Mutational analysis of a minibinder against a spore coat protein U/FanG domain

The target is a spore coat protein U/FanG domain-containing protein from an Acidobacteriota bacterium, and the sequence used may represent a single domain of it. The site consists mainly of two extended stretches of the target chain and the groove between them.

Target sequence: MMQGRGSEFMMRYSSLLIAACLVVSATAYGASNTSPLEINAVVVANCQIVTSDLAFGAYDPLVEHATRELDGSAQVTMLCTRSSRAEIIIDSGRNPLGISRSLSGGTQHVSYQLYRDAGRTQVWGSAGNALQFVSNGVARPQQFVVYGRIPPGQEVASGVYTDVVTATVEF

Starting minibinder, 63 residues: QRKRKRKTSEIKVYMVPPPSEGSLEQEAEYERELAERAREKERRFERMLSRQNGDDDEDDDDQ

The two are predicted to dock like this:
């Protein structure tokens, strides 16, 4: 009864298989090369402004507007970079009249005013009368209404009366 | 100390003539002017929405 050859043969095969695995493991020692890339950008504060014109319609100081004001409105549309503090100024126009404004028909004038509110109590101007706001960002334009009023009873010749005001955003 | 930037837009403010008065030529010319202004305002609004603007203008620094 000779049993010694089987166990020696199995141990020799096991040793060879272990050596082969070690060699394969040593050859899998690859590496990758990477370098950091610095990418920098600066977001600059910016604004764009677009305005509509303000049409009051027909002014009849003898009949409809003898005792009733004529109201009108325009739109100011803003597109600014997000979180910008800004203000919108409207100047006194080409035909200023003391603390008010006027429409010119050439030799005659019709007084009018511009306001920040629908109740027409807050004059829209410069300095302490500017409209202040915080930008919503460029994805959503912000709209503000310019409320205008021509007081009643202004006796003037028939014709077209005009003014030009400049809206300015400072940011 | 940061310098604040400024952008401007003009608002024409007007009242229209009564329908039974005035010169027809004068009214027609005035309405043509208003239509031209309205188209320019619409183009500016469309440019603003498009936000195409890296090079919208080099020339803003003419004072």
């Amino acid at each position: 009864m000779m049993q010694g050859r089987g166990s020696e043969f199995m141990m020799r095969y096991s040793s060879l298989l272990i050596a082969a695995c070690l060699v394969v493991s040593a050859t899998a020692y690859g590496a990758s090369n990477t370098s950091p890339l610095e990418i920098n950008a600066v977001v600059v504060a910016n604004c764009q402004i677009v305005t509509s014109d303000l049409a009051f319609g027909a002014y009849d100081p003898l009949v409809e507007h003898a005792t009733r004001e004529l109201d009108g409105s325009a739109q100011v549309t803003m597109l600014c970079t997000r979180s910008s503090r800004a203000e919108i100024i409207i100047d006194s126009g080409r035909n200023p009249l003391g603390i008010s404004r006027s429409l010119s028909g050439g030799t005659q004038h019709v007084s009018y005013q511009l306001y920040r509110d629908a109740g027409r109590t807050q004059v829209w101007g410069s300095a302490g009368n500017a409209l202040q706001f915080v930008s919503n960002g460029v994805a959503r334009p912000q709209q503000f209404v310019v409320y205008g009023r021509i007081p009643p009873g202004q006796e003037v010749a028939s014709g077209v009366y005009t003014d030009v005001v400049t809206a300015t955003v400072e940011f | 100390q940061r310098k604040r930037k400024r952008k401007t837009s003009e608002i024409k403010v007007y009242m229209v003539p009564p329908p039974s008065e005035g010169s027809l030529e004068q009214e027609a010319e005035y309405e043509r002017e208003l239509a031209e202004r309205a188209r320019e305002k619409e183009r500016r609004f469309e440019r603003m929405l498009s936000r195409q603007n890296g090079d919208d203008d080099e020339d803003d620094d003419d004072q």

Binder residues K5 to M15 form a strand that hydrogen bonds to the backbone of target residues Y161 to F171 on one side and T51 to F56 on the other. A binder helix lies alongside, reaching target Q48, V50, D53, T77 and L79. All structures and binding effects described here are predicted, not measured. Each design is made from and compared with the best one so far, called the baseline.

1. D56→L is predicted to be harmless, and the starting design remains the baseline. The position lies in the binder's acidic C-terminal tail, where neither aspartate nor leucine keeps a stable contact with the target. The added hydrophobic side chain therefore appears to have nothing to bury itself against.

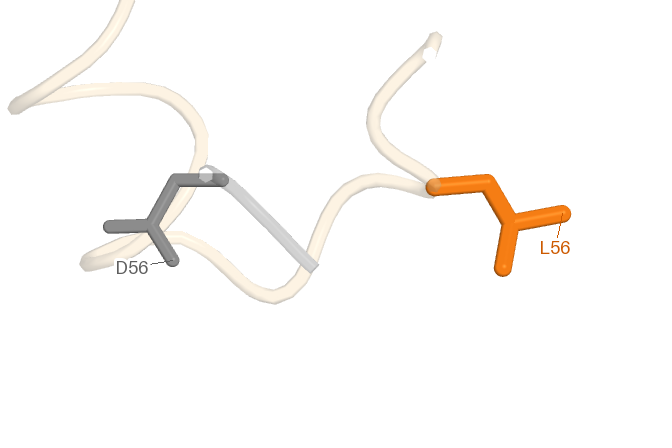
D56→L, with the old binder overlaid on the new pose, the old side chain gray and the new one orange; target residues, blue in close-ups, are too distant to be drawn here. Each close-up shows one of several predicted models, with close polar atoms joined by dashes; the text counts only contacts that most of the models share.

2. I11→M/M48→Y performs about as well as the baseline in silico and is not kept. In the strand, methionine retains isoleucine's contacts with target T51, D53 and V165 and extends to A74 and V146. In the helix, tyrosine still meets target Q48 and L79 but gives up V50 and T77. A gain at one position may offset a loss at the other, or both mutations may be neutral.

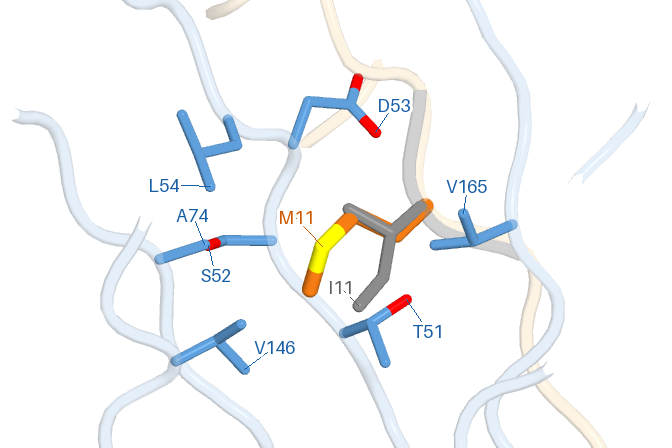
I11→M among target T51, D53, A74, V146 and V165.

3. S9→D is superior by the score and enters the baseline. Like serine, this strand aspartate rests against target I49 and T51, hydrogen bonds to T51 and pairs with the backbone of A167. Elsewhere, binder R4 gains a salt bridge to target E87, and binder M48 reaches target I49. The unchanged contacts at position 9 do not themselves explain the improvement.

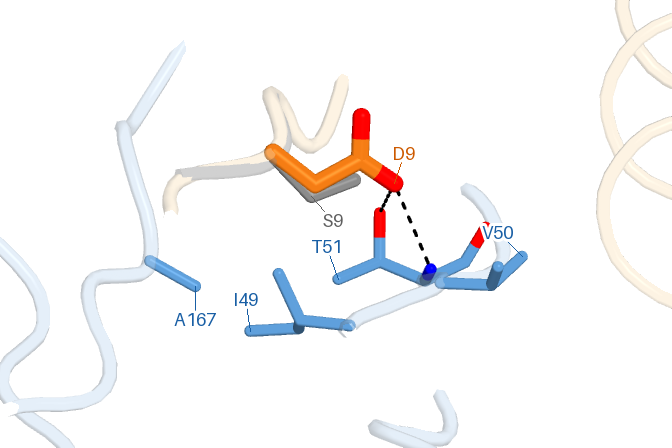
S9→D beside target I49, V50, T51 and A167.

4. With T8→L/I11→T, predicted affinity is lower, and both mutations are dropped. Leucine at strand position 8 touches target T166 and T168 as threonine does. At position 11, threonine trades packing against target T51 for a hydrogen bond, while the binder helix loses some contact with target V50 and T77. A smaller, polar residue beside target V165 is a plausible cause, although neither mutation is tested alone.

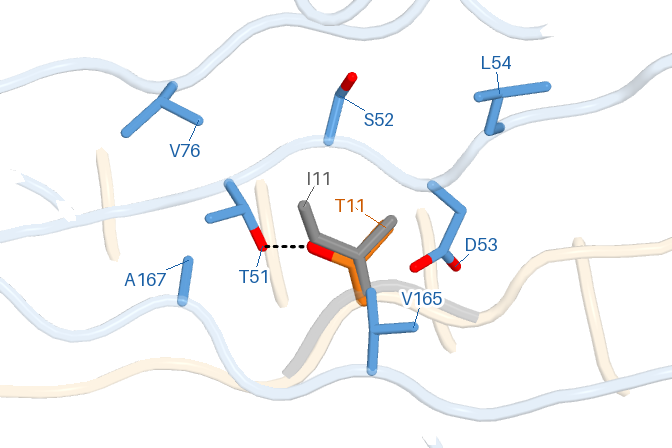
I11→T with target T51, D53, V76, V165 and A167.

5. K12→R leaves predicted affinity essentially unchanged, so lysine stays. The strand backbone still bonds to target D53 and L54, and the side chain remains against D53 while shifting from T162 to V164. Binder R4 loses its salt bridge to target E87 at no evident net cost. Lysine and arginine both place a positive charge near target D53, which may make them interchangeable.

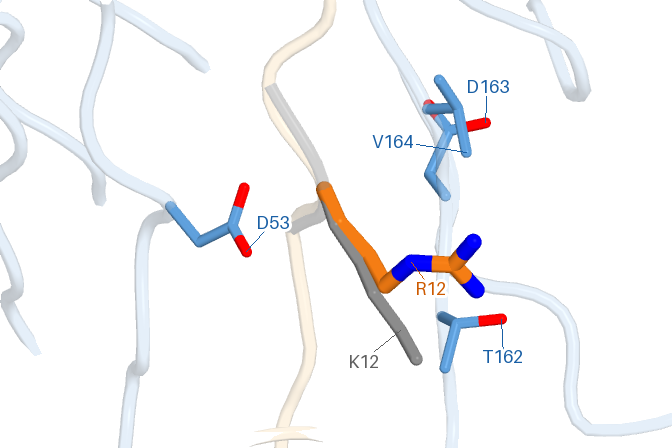
K12→R near target D53, T162, D163 and V164.

6. The predicted effect of R6→H is neutral, and the baseline stands. Histidine keeps this strand position against target T168 but loses arginine's packing and salt bridge with E170. Binder R51 meanwhile gains a hydrogen bond to target Q48. Either the salt bridge contributes little or the new bond compensates for it.

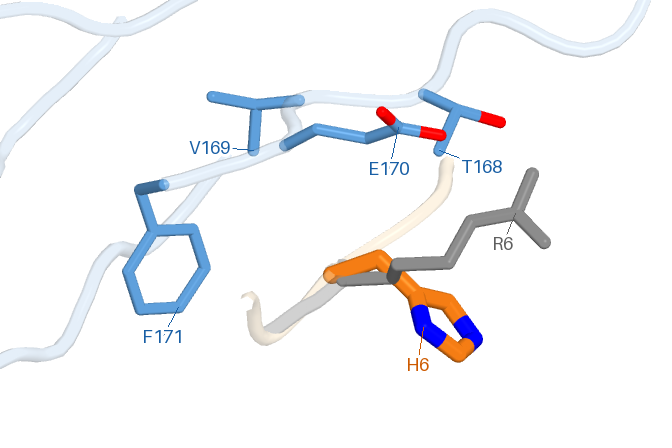
R6→H alongside target T168, V169, E170 and F171.

7. Y14→F/F45→L outperforms the baseline in silico, and both mutations are carried forward. Without the hydroxyl, strand residue 14 keeps its backbone bonds to target L54 and F56 and its contact with T162, but no longer packs against L54 or A55. In the helix, leucine adds target V50 to the existing T77 contact, and binder Q52 reaches target P141. A better aliphatic fit against V50 could contribute, but the gain cannot be assigned to either mutation.

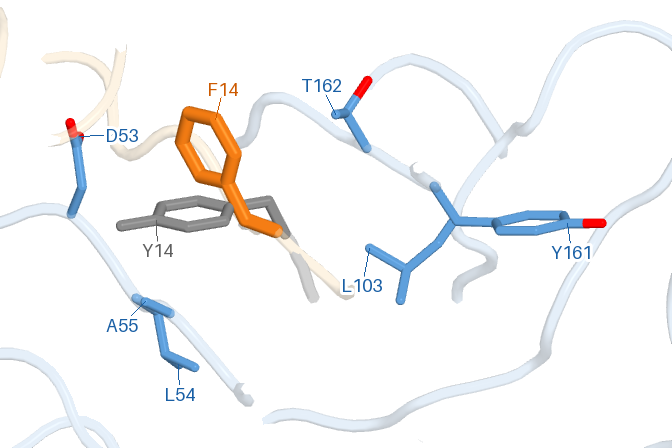
Y14→F with target L54, A55, Y161 and T162.

8. K5→R is level with the baseline by the score and is not adopted. At the start of the strand, either residue hydrogen bonds to the backbone of target A45 and both pairs with and leans on F171. Binder R4 gains a salt bridge to target E170, but exchanging one long cation for another brings no clear benefit.

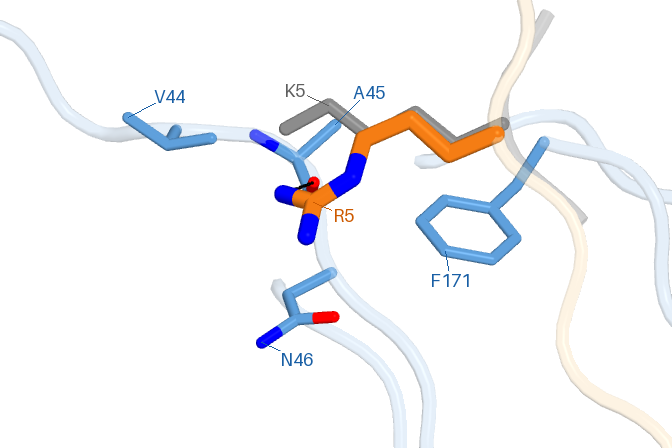
K5→R next to target V44, A45, N46 and F171.

9. V13→L is predicted to be helpful and joins the baseline. This strand side chain points into a largely hydrophobic pocket lined by target L54, F56 and Y112. Leucine keeps those contacts and the backbone pairing with target D163, and touches V165 in place of L103. Its extra carbon probably fills the pocket more completely. The gain comes even though binder Y30 and Q52 lose contact with target V160 and P141, respectively.

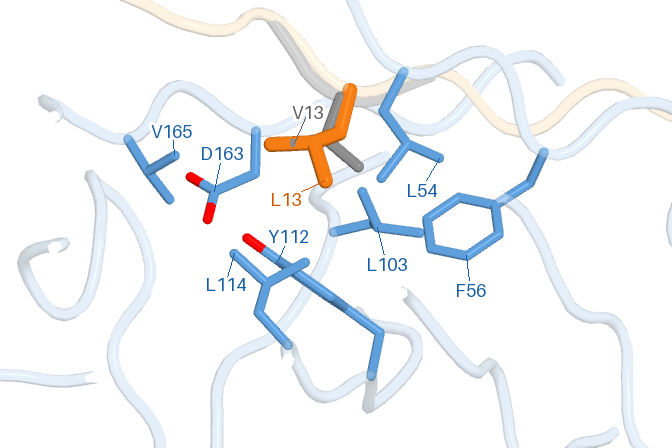
V13→L among target L54, F56, L103, Y112 and V165.

10. K12→M underperforms in silico and is discarded. Methionine preserves the backbone bonds to target D53 and L54, and lies against D53 and T162 where the baseline lysine meets T162 and V164. Binder V16 also loses its contact with target V160. Since arginine is tolerated here and a neutral chain of similar length is not, positive charge near target D53 may matter, although no salt bridge is modelled from this position.

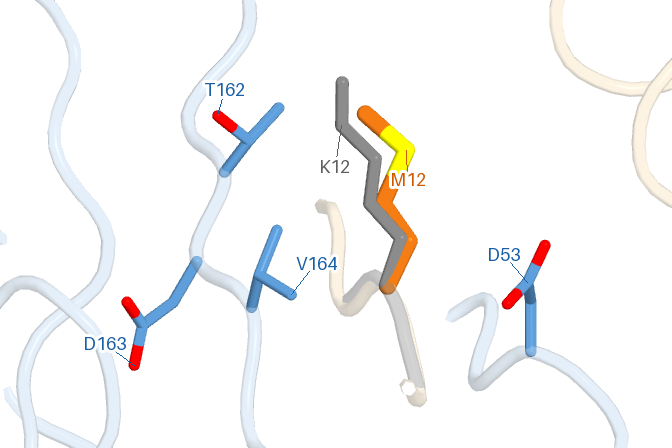
K12→M near target D53, T162, D163 and V164.

11. M15→L has a negative predicted effect, so methionine is retained. At the end of the strand, both residues occupy a pocket formed by target Y59, L103, V110, I150 and Y161, and both pair with the Y161 backbone. The only loss is between binder V16 and target V160, so the contacts offer little explanation. Flexible, unbranched methionine may simply match the pocket's shape better.

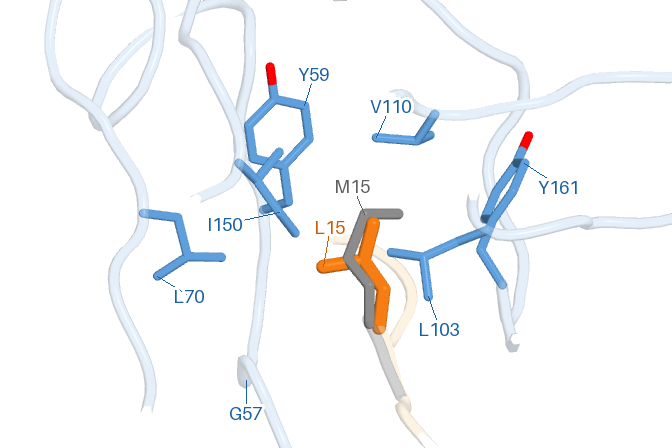
M15→L surrounded by target Y59, L103, V110, I150 and Y161.

12. K7→I makes no appreciable difference to predicted affinity, and the baseline is unchanged. Isoleucine maintains the strand's pairing with target V169 and its contact with F171, and adds packing against C47, Q48, I49 and V169. This mostly nonpolar patch accommodates a hydrophobic residue, yet the broader contact does not translate into an advantage.

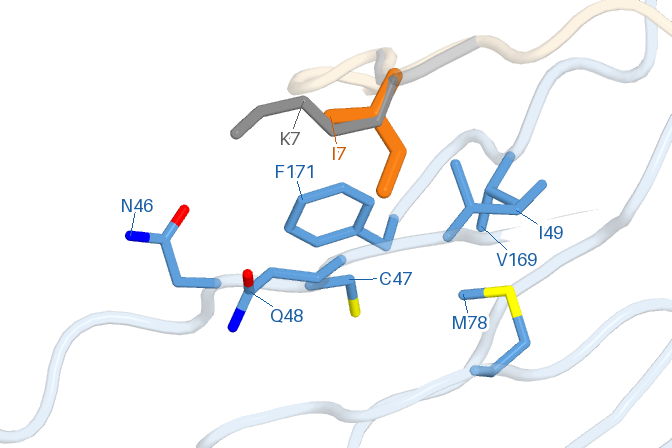
K7→I with target C47, Q48, I49, V169 and F171.

13. R4→M/K5→L is predicted to be harmless but is not carried forward. In the loop before the strand, methionine still touches target E170 but forfeits the salt bridges to E87 and E170 and the hydrogen bond to the E170 backbone. Leucine loses the bond to target A45 while keeping the pairing and packing with F171. The polar contacts of these two side chains therefore seem dispensable, at least when they are replaced together.

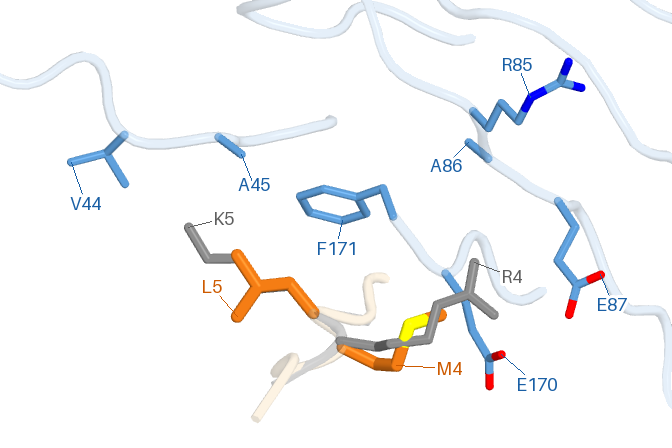
R4→M/K5→L near target A45, E87, E170 and F171.

14. I11→Y is inferior by the score, and isoleucine stays. Tyrosine keeps target T51 and V165, loses D53, and reaches S52, A74, Q75, V146 and A167, with new hydrogen bonds to the backbones of Q75 and V76. These additions do not account for the decline. Given that methionine is tolerated in design 2, a rigid ring with a polar tip may be too costly to bury in this part of the groove.

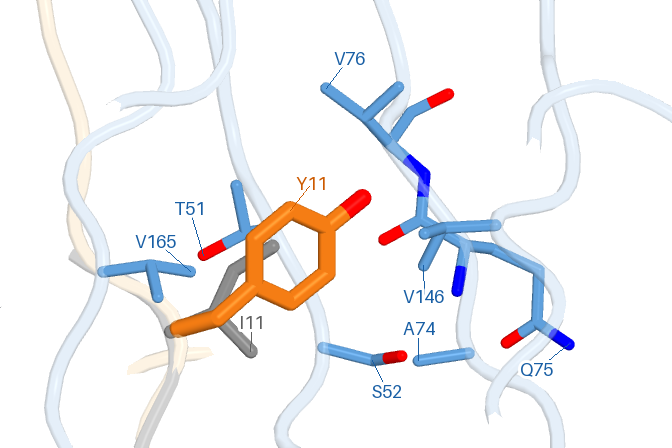
I11→Y among target T51, A74, Q75, V76, V146 and V165.

15. Predicted affinity is lower with F14→W, which is set aside. Tryptophan retains the backbone pairing with target L54 and F56 and the contact with T162, and adds D53 and A55. Binder M48, however, loses target T77. The larger ring may disturb how the helix sits beside the strand, though the same loss occurs without penalty in design 5.

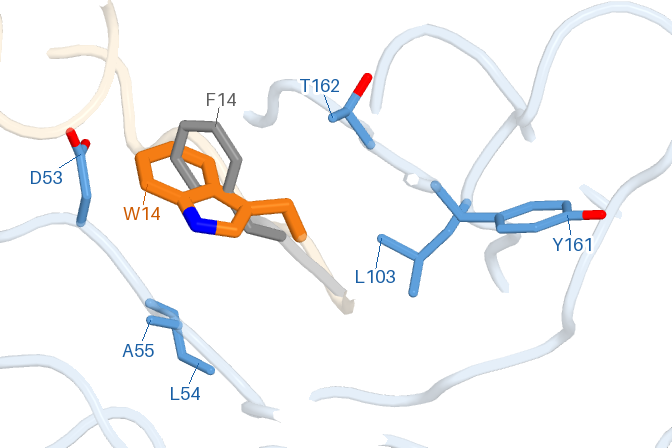
F14→W beside target D53, L54, A55 and T162.

16. L13→F matches the baseline in silico, and leucine is kept. Phenylalanine preserves the contacts with target L54, F56, Y112 and V165 and packs against L114 instead of D163, with the backbone pairing intact. The pocket appears to have room for an aromatic ring without rewarding the extra bulk.

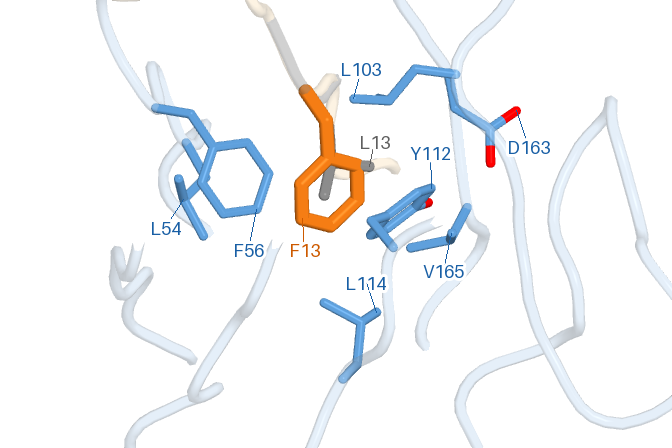
L13→F among target L54, F56, Y112, L114 and V165.

17. L13→H is predicted to be harmful, leaving the baseline as it is. Histidine gains a hydrogen bond to target Y112 and a contact with L114 but loses F56. Because the larger phenylalanine is accepted, polarity is a likelier cause than size. The new hydrogen bond probably does not repay the cost of removing the imidazole from water.

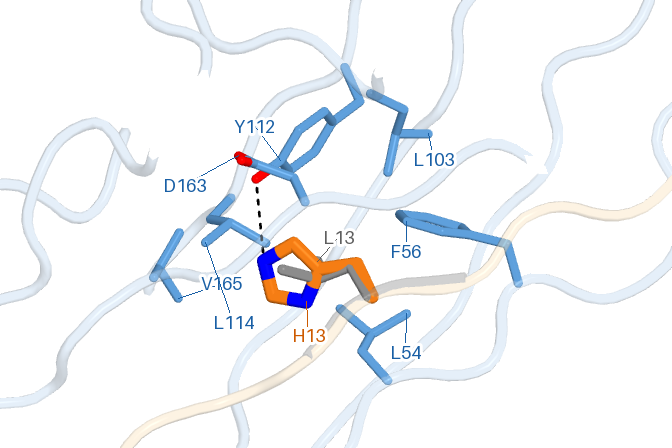
L13→H with target L54, F56, Y112, L114 and D163.

The best design overall is design 9, which carries S9→D/V13→L/Y14→F/F45→L. It is far superior to the starting design by the score, and its interface is predicted with confidence.

Final sequence: QRKRKRKTDEIKLFMVPPPSEGSLEQEAEYERELAERAREKERRLERMLSRQNGDDDEDDDDQ

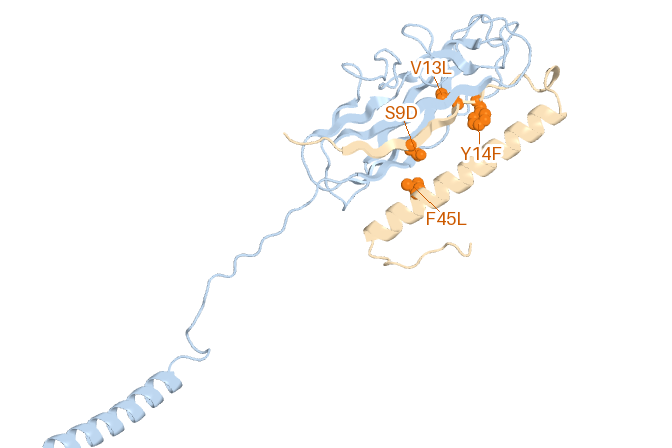
The final complex, with the target pale blue, the binder pale orange and the side chains that differ from the start shown as orange spheres.

The predictions favor a binder whose strand, from position 5 to 15, pairs with the target backbone on both sides and places nonpolar side chains into the groove at positions 11, 13 and 15. Position 11 suits isoleucine and apparently methionine. Position 13 prefers leucine to valine and accepts phenylalanine, while position 15 prefers methionine to leucine. Around this core, the models favor aspartate over serine at position 9, next to target T51, and lysine or arginine at position 12, next to target D53. Phenylalanine at 14 and leucine at helix position 45 are favored as a pair, with the helix covering target V50 and T77.

The predictions argue against tyrosine at 11, methionine at 12, histidine at 13 and tryptophan at 14, and, less certainly, against threonine at 11. New hydrogen bonds within the groove do not appear to make up for a poorer hydrophobic fit. Binder positions 4 to 7 and tail position 56 tolerate the mutations tried, but none of these raises predicted affinity.